# Shaping a nanobody against an Agromyces cupin

We start with a 113-residue nanobody that sits against its target using both its CDR loops and a stretch of framework. The target is a cupin type-2 domain-containing protein from Agromyces.

Target sequence: MADATHTVIATDLAALLDALPIEPGAVRSTRIHKGPGASVVRLSMDAGTVMKEHLAQAPLLVSVLDGRVALEVGGERIDLRSGGVIHIGARVPHAVEAINPSHLLLTVGERTPTAPDAAR

Starting nanobody: EVQLVESGGGVVQPGGSLRLSCVASRIILSESNIAWYRQTPGNQRDWLATITPDGRTRYADSVKGRFTVSRDNAKNTVYLQMNSLRPEDTALYYCRDIKHFYWGQGTLVTVSS

The two are predicted to dock like this:
């Protein structure tokens, strides 16, 4: 099939949240879009759960759809609530703790070559 | 279409107790993960406690030891027992199935001397 010019990932907040309900004591994730330029991952976290420190090879936006999380990055602890958004650079270590039962949307960018001209 | 209704709020003095109720008409609460939250003016809601279908409970540190969540299956009702109330517990209180994000109107608790 030919590639579409656009893809609807979700039509509203209810659809995003209902697709990955919070399970007690659990961290759950699923990729809801993988395309050129960006991937989109849904994350649901029960209160008190932690995604231990890790990093991505591409920059990402962490958006809080509903809830409250503490983000550990760059030696800081950052409190994000519903509607909060943070940009994290490629290969920057970070960890996430859910303070409330929380739903997150992760938009993962494309790796940007550091020297695309060097190999010409 | 699913509605959870909070009740039992009121005015109490510091050190007092209240029991809040969460009732539903179209879901079976004993099969749901029900959480309690509270909201002060100008702030978003904070999670307090959850009860699971198998009766396990979890609490936020701010209320652990003072608040207890329980369920009466015959009445399709979840309770929040609040003891040793403090002025900072003054808030609108809500219950919610954690799989849904819609909010009821809440029930007001005022703790004042």
């Amino acid at each position: 099939m030919a590639d579409a010019t656009h893809t609807v990932i979700a039509t509203d907040l209810a659809a995003l949240l209902d697709a990955l309900p919070i399970e007690p004591g659990a961290v759950r994730s699923t990729r809801i879009h993988k395309g050129p330029g960006a991937s989109v991952v849904r994350l649901s976290m029960d209160a008190g759960t932690v995604m231990k420190e890790h990093l991505a090879q591409a920059p990402l936006l962490v958006s809080v759809l509903d809830g409250r999380v503490a983000l550990e990055v760059g030696g800081e602890r950052i409190d994000l609530r519903s509607g909060g958004v943070i940009h994290i650079g490629a290969r920057v270590p970070h960890a996430v703790e859910a303070i409330n039962p929380s739903h997150l949307l992760l938009t993962v960018g494309e790796r940007t070559p550091t020297a695309p001209d060097a190999a010409r | 279409e699913v509605q959870l209704v909070e009740s039992g709020g009121g005015v109490v003095q510091p050190g007092g107790s209240l029991r809040l109720s969460c009732v539903a008409s179209r879901i079976i609460l004993s099969e749901s993960n029900i959480a309690w939250y509270r909201q002060t003016p100008g702030n978003q809601r904070d999670w307090l406690a959850t009860i699971t279908p198998d009766g396990r409970t979890r609490y936020a540190d701010s209320v652990k030891g003072r608040f207890t969540v329980s369920r009466d299956n015959a009445k399709n009702t979840v309770y929040l027992q609040m003891n040793s109330l403090r002025p900072e517990d003054t808030a609108l209180y809500y219950c919610r199935d954690i799989k849904h994000f819609y909010w009821g109107q809440g029930t007001l608790v005022t703790v004042s001397s």

Nothing here is measured in a lab: the structures are computed, and each effect is judged from the predicted interface. Numbering runs sequentially along each chain, with no antibody scheme.

The binder's framework, from Gln44 to Trp47, meets target Ala47, Arg68, Arg81, Ser82, Asn100 and Pro101. CDR1 and CDR2 rest on target Pro24, while CDR3 reaches a helix, a loop and a strand. At each step we compare a variant with the best design so far, the reference.

## 1. Ile98Phe

In CDR3, Ile98 rests against target Ile22. After Ile98Phe, predicted binding is better than the reference's, so we keep it. The ring holds Ile22 and adds target Pro101, probably bridging the two loops. The gain comes although binder Lys99 loses target Pro21 and Glu23, and binder Gln44 loses a hydrogen bond.

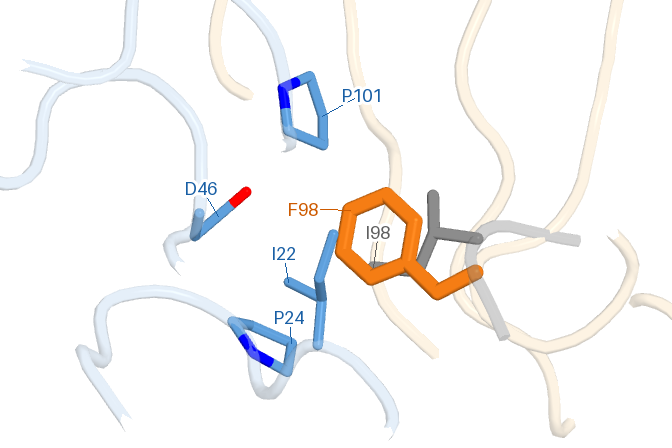
Ile98Phe, with the old side chain gray, the new one orange, and target Ile22, Pro24, Asp46 and Pro101 blue. Each close-up shows one of several predicted models, with close polar atoms joined by dashes; the discussion ignores those that don't recur across predictions.

## 2. Phe101Ile

Also in CDR3, Phe101 now lies on target Leu17, Asp18 and His103. If we introduce Phe101Ile, binding is predicted to stay about the same, and the reference stands. Isoleucine settles on Leu13, Ala14 and Leu17 of the target helix, which seems to accept either hydrophobic shape.

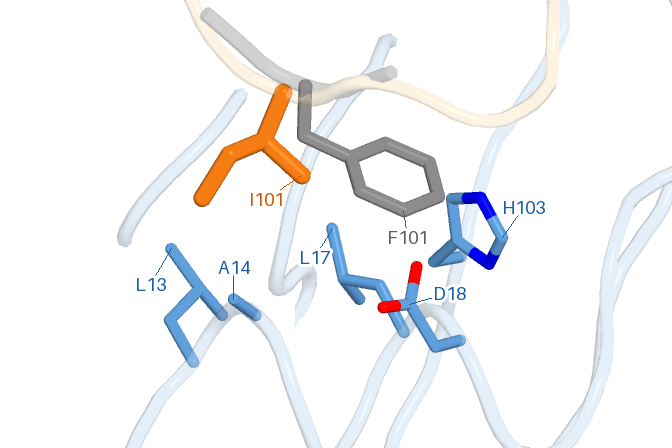
Phe101Ile beside target Leu13, Ala14, Leu17, Asp18 and His103.

## 3. Arg58Tyr/Tyr102Trp

Arg58 in CDR2 forms a salt bridge with target Asp46 and a hydrogen bond to target Ala47's backbone. Tyr102 in CDR3 grazes target Ala14. If this pair goes ahead, the reference remains by far the better predicted binder. No reliable placement emerges. Losing the salt bridge may contribute, but we cannot separate the substitutions.

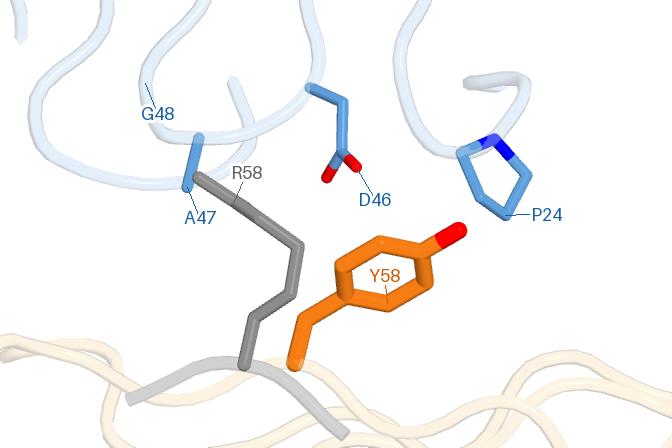
Arg58Tyr with target Pro24, Asp46, Ala47 and Gly48.

## 4. Leu29Phe/Phe98Tyr

Leu29 in CDR1 has no consistent target contact, while binder Phe98 touches target Ile22 and Pro101. For this variant, we'd expect stronger binding than the reference's, and both substitutions carry forward. Tyr98 keeps the ring's contacts and adds packing and a hydrogen bond with target Asp46; Phe29 finds no steady partner. The new hydroxyl is a plausible cause, though neither substitution is tested alone.

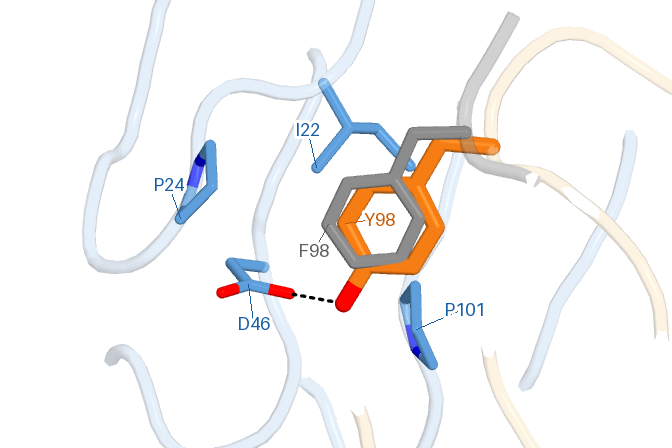
Phe98Tyr among target Ile22, Pro24, Asp46 and Pro101.

## 5. Arg58Ser

Binder Arg58 still engages target Asp46 and Ala47. After Arg58Ser, modelled binding is far worse than the reference's. The variant cannot be placed with confidence, perhaps because short, neutral serine cannot replace arginine's bonds in this particular design.

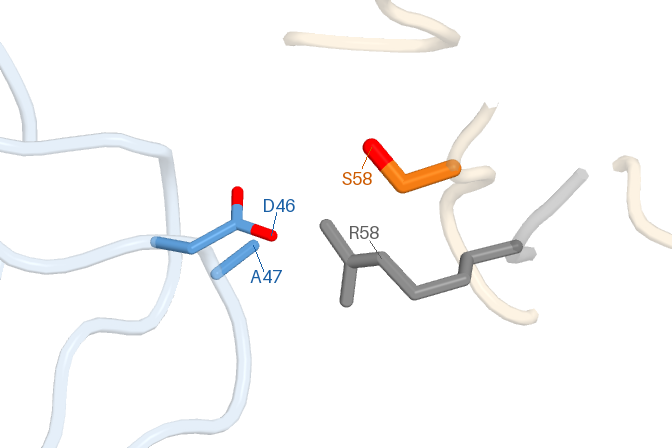
Arg58Ser with target Asp46 and Ala47.

## 6. Arg58Ile

Now the same arginine, paired with target Asp46, becomes a branched hydrophobic residue. If we introduce Arg58Ile, binding is predicted to weaken sharply. Again there is no dependable pose. Isoleucine's side chain offers neither charge nor hydrogen bonds, which may matter in this background.

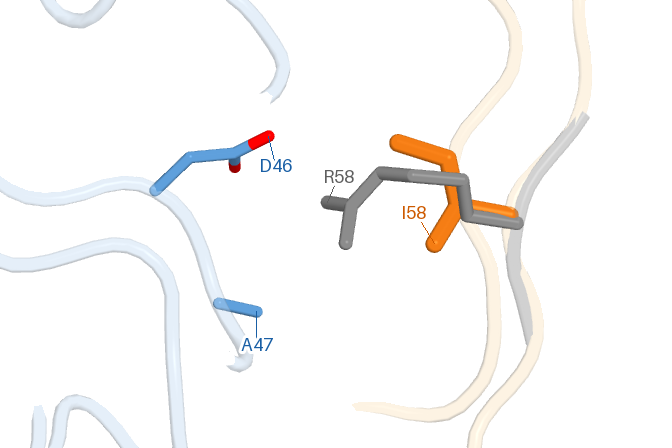
Arg58Ile near target Asp46 and Ala47, with the variant laid onto the earlier design's pose.

## 7. Arg58Ser/Phe101Ile

Binder Arg58 holds target Asp46 and Ala47, and binder Phe101 currently covers target Leu13, Ala14 and Leu17. If both substitutions go ahead, the reference is predicted to be outperformed, so this becomes our new reference. Ser58 makes no lasting contact, and Ile101 sits on target Ala14 and Leu17.

Recall that Arg58Ser alone fares far worse, and Phe101Ile is neutral in an earlier design. The contacts don't explain their joint result, but the Arg58 salt bridge is evidently not always required.

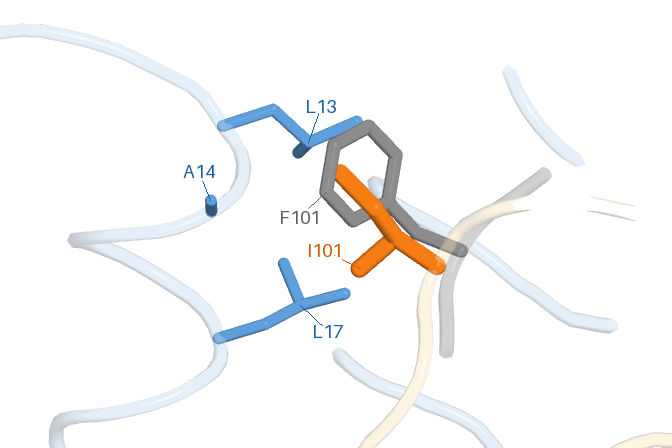
Phe101Ile against target Leu13, Ala14 and Leu17.

## 8. Arg96Asn

Arg96 in CDR3 forms a salt bridge with Asp66 on a target strand. For the Arg96Asn variant, we'd expect much weaker binding than the reference's. Asn96 has no stable contact, probably lacking both reach and charge. Binder His100 picks up packing and a hydrogen bond with Asp66, apparently too little to compensate.

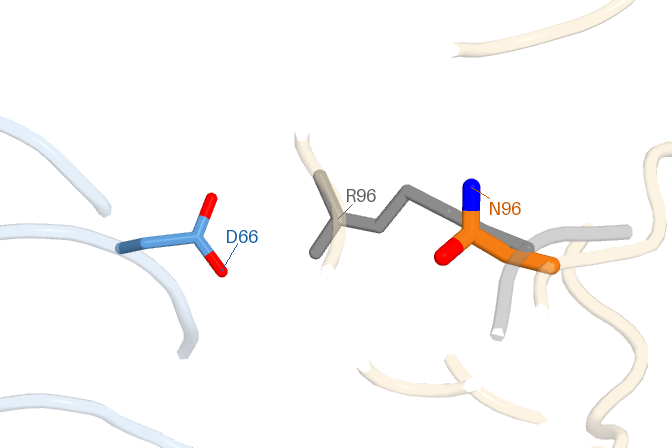
Arg96Asn with target Asp66.

## 9. Asn33Leu

Asn33 in CDR1 leans on target Pro24. After Asn33Leu, computed binding is far worse than the reference's, with no trustworthy pose. Leucine might seem a natural partner for proline, but the result suggests that asparagine's polarity or compact shape matters here.

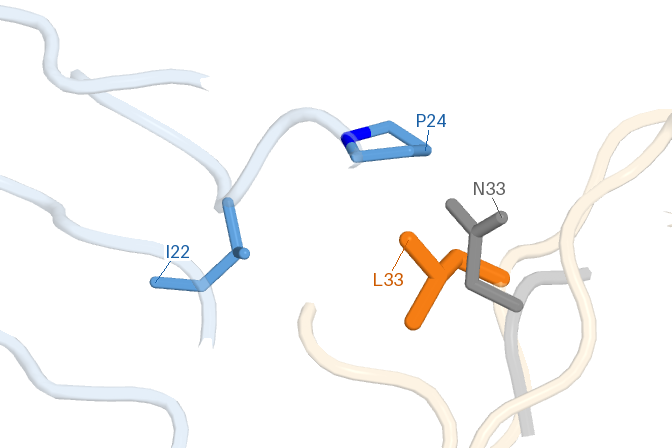
Asn33Leu beside target Ile22 and Pro24.

## 10. Thr52Val/Arg96His

Thr52 in CDR2 touches target Pro24, and binder Arg96 pairs with target Asp66. If we introduce both substitutions, predicted binding weakens greatly. Val52 still meets Pro24, while His96 offers Asp66 a hydrogen bond in place of the salt bridge.

Other contacts shift too: binder Arg56 gains target Glu23 and Pro24, but the framework loses bonds to target Arg68 and Asn100. The missing charge is a likely contributor, though valine's share is unknown.

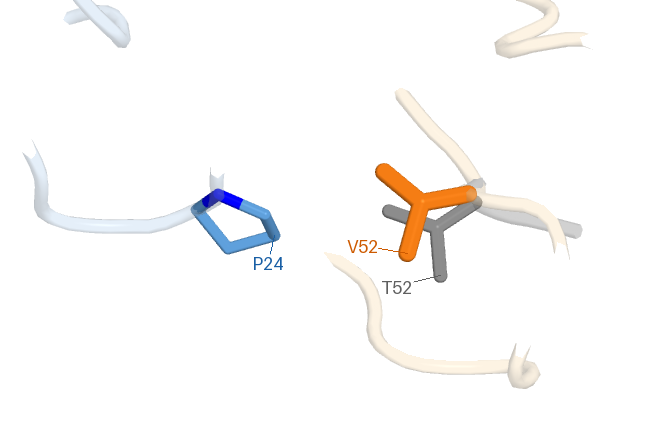
Thr52Val at target Pro24, with the old binder laid onto the new pose.

## 11. Thr52Ala/Arg96Tyr

We vary the same binder positions, which face target Pro24 and Asp66. If this pair goes ahead, we expect the reference to be much the better binder. The variant finds no convincing placement. Alanine offers less surface and tyrosine no positive charge, and either could be responsible.

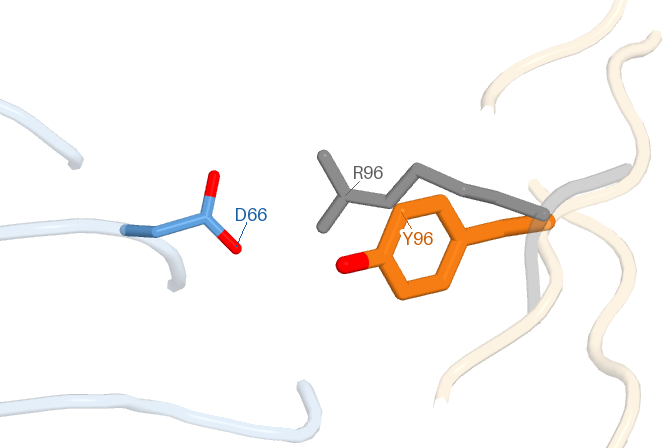
Arg96Tyr near target Asp66, with the variant laid onto the earlier design's pose.

## 12. His100Asn/Ile101Gly

In CDR3, His100 has no regular target partner, while Ile101 contacts target Ala14 and Leu17. For this variant, we'd expect far weaker binding than the reference's. Its pose is uncertain. Glycine removes the side chain facing the helix and may loosen the loop, although His100Asn could also contribute.

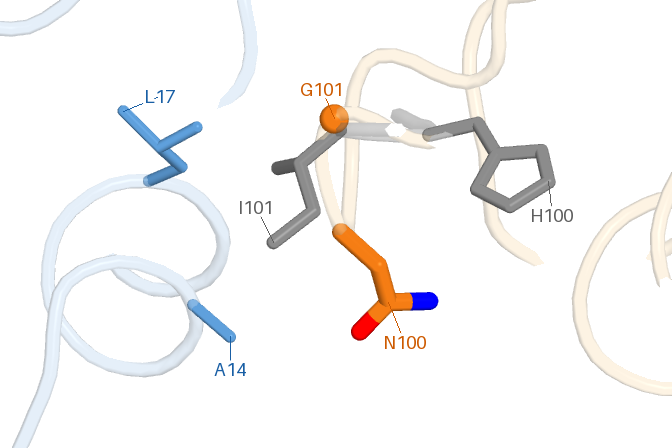
Ile101Gly and His100Asn with target Ala14 and Leu17.

## 13. Tyr98Gly/Ile101Tyr

Binder Tyr98 spans target Ile22, Asp46 and Pro101, and binder Ile101 meets the helix. After these substitutions, predicted binding is far worse than the reference's, and no clear pose appears. Removing one ring may leave a gap, and adding the other may crowd the helix; we cannot tell which dominates.

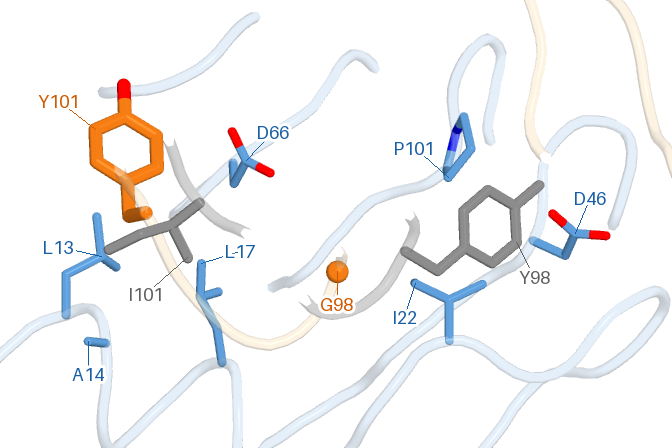
Ile101Tyr and Tyr98Gly with target Leu13, Ala14, Leu17, Ile22, Asp46, Asp66 and Pro101.

## 14. Arg96Lys

Binder Arg96, the partner of target Asp66, now becomes another positive residue. If we introduce Arg96Lys, binding is predicted to weaken, though less severely than with asparagine. Lysine only brushes Asp66. Charge alone seems insufficient, and arginine's longer reach and forked tip probably suit this carboxylate better.

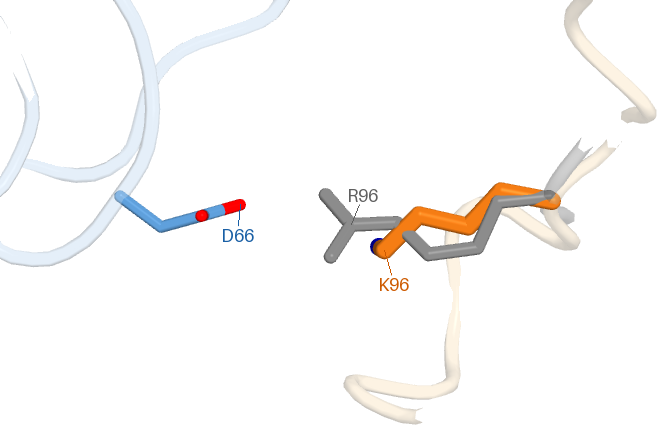
Arg96Lys with target Asp66.

## 15. Asn33Trp

We return to binder Asn33, which lies against target Pro24. If Asn33Trp goes ahead, the reference stays well in front in predicted binding. Tryptophan touches target Glu23 as well as Pro24, but binder Tyr98 loses its packing against target Asp46. The added bulk may disturb the neighbouring fit.

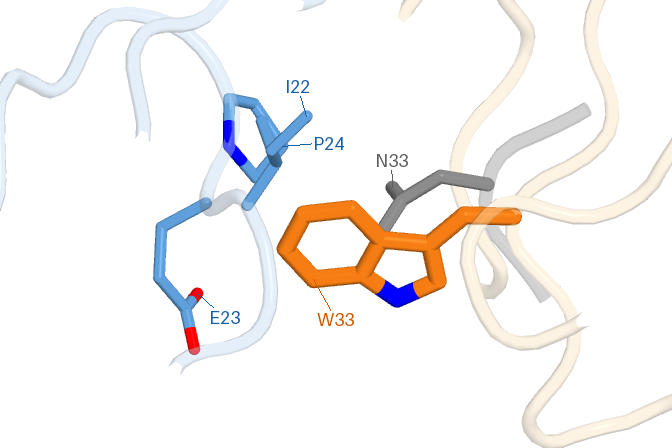
Asn33Trp beside target Ile22, Glu23 and Pro24.

## 16. Tyr98Gln

Binder Tyr98 nestles among target Ile22, Pro101 and Asp46, hydrogen bonding to the aspartate. For the Tyr98Gln variant, we'd expect much weaker binding than the reference's. Glutamine merely skims target Leu17, Pro21, Ile22 and His103. Binder Arg56 and Lys99 gain contacts, but the framework loses its backbone hydrogen bonds to target Asn100. The ring probably helps seat the whole nanobody.

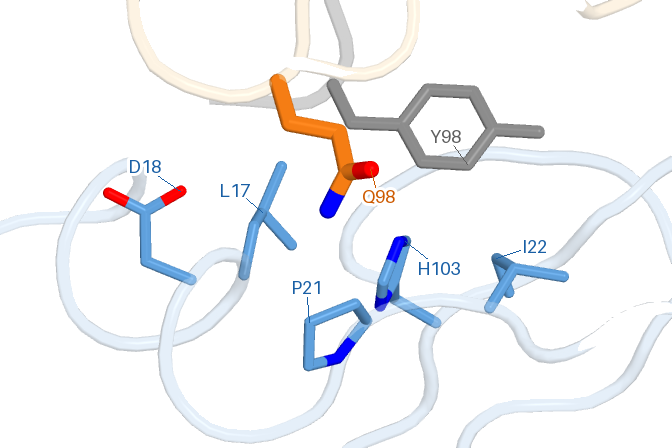
Tyr98Gln with target Leu17, Asp18, Pro21, Ile22 and His103, the old binder laid onto the new pose.

## What this target wants

The best design comes from step 7 and carries Leu29Phe/Arg58Ser/Ile98Tyr/Phe101Ile. Its interface is confidently modelled, and its predicted binding is far better than the starting nanobody's.

Final sequence: EVQLVESGGGVVQPGGSLRLSCVASRIIFSESNIAWYRQTPGNQRDWLATITPDGRTSYADSVKGRFTVSRDNAKNTVYLQMNSLRPEDTALYYCRDYKHIYWGQGTLVTVSS

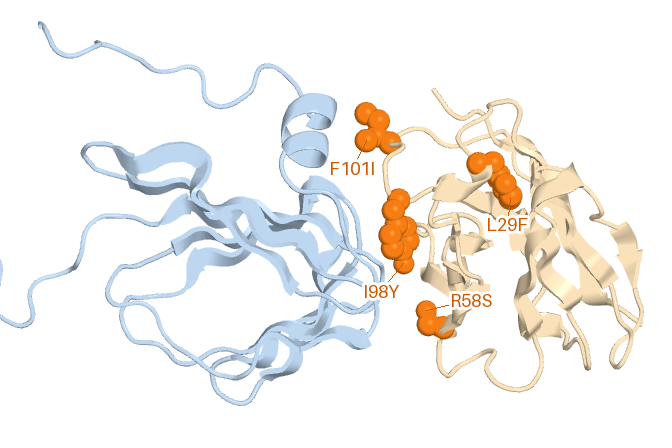
The whole final complex, with the target pale blue, the binder pale orange, and side chains that differ from the start as orange spheres.

In the binder's CDR3, the predictions favor arginine at 96 for target Asp66, and a hydrophobic residue such as isoleucine at 101 for the helix. At 98 they favor an aromatic ring between target Ile22 and Pro101, with tyrosine also bonding to target Asp46.

They also favor keeping binder Asn33, which shares target Pro24 with binder Thr52. The framework contacts, never substituted, persist in the best design: binder Asp46 pairs with target Arg68 and Arg81, while the backbones of binder Arg45 and Trp47 bond to target Asn100.

The predictions argue against leucine or tryptophan at binder position 33, replacing Arg96, or removing the ring at 98. Position 58 depends on context: serine is favored there only alongside Ile101, so judge such substitutions together as well as alone.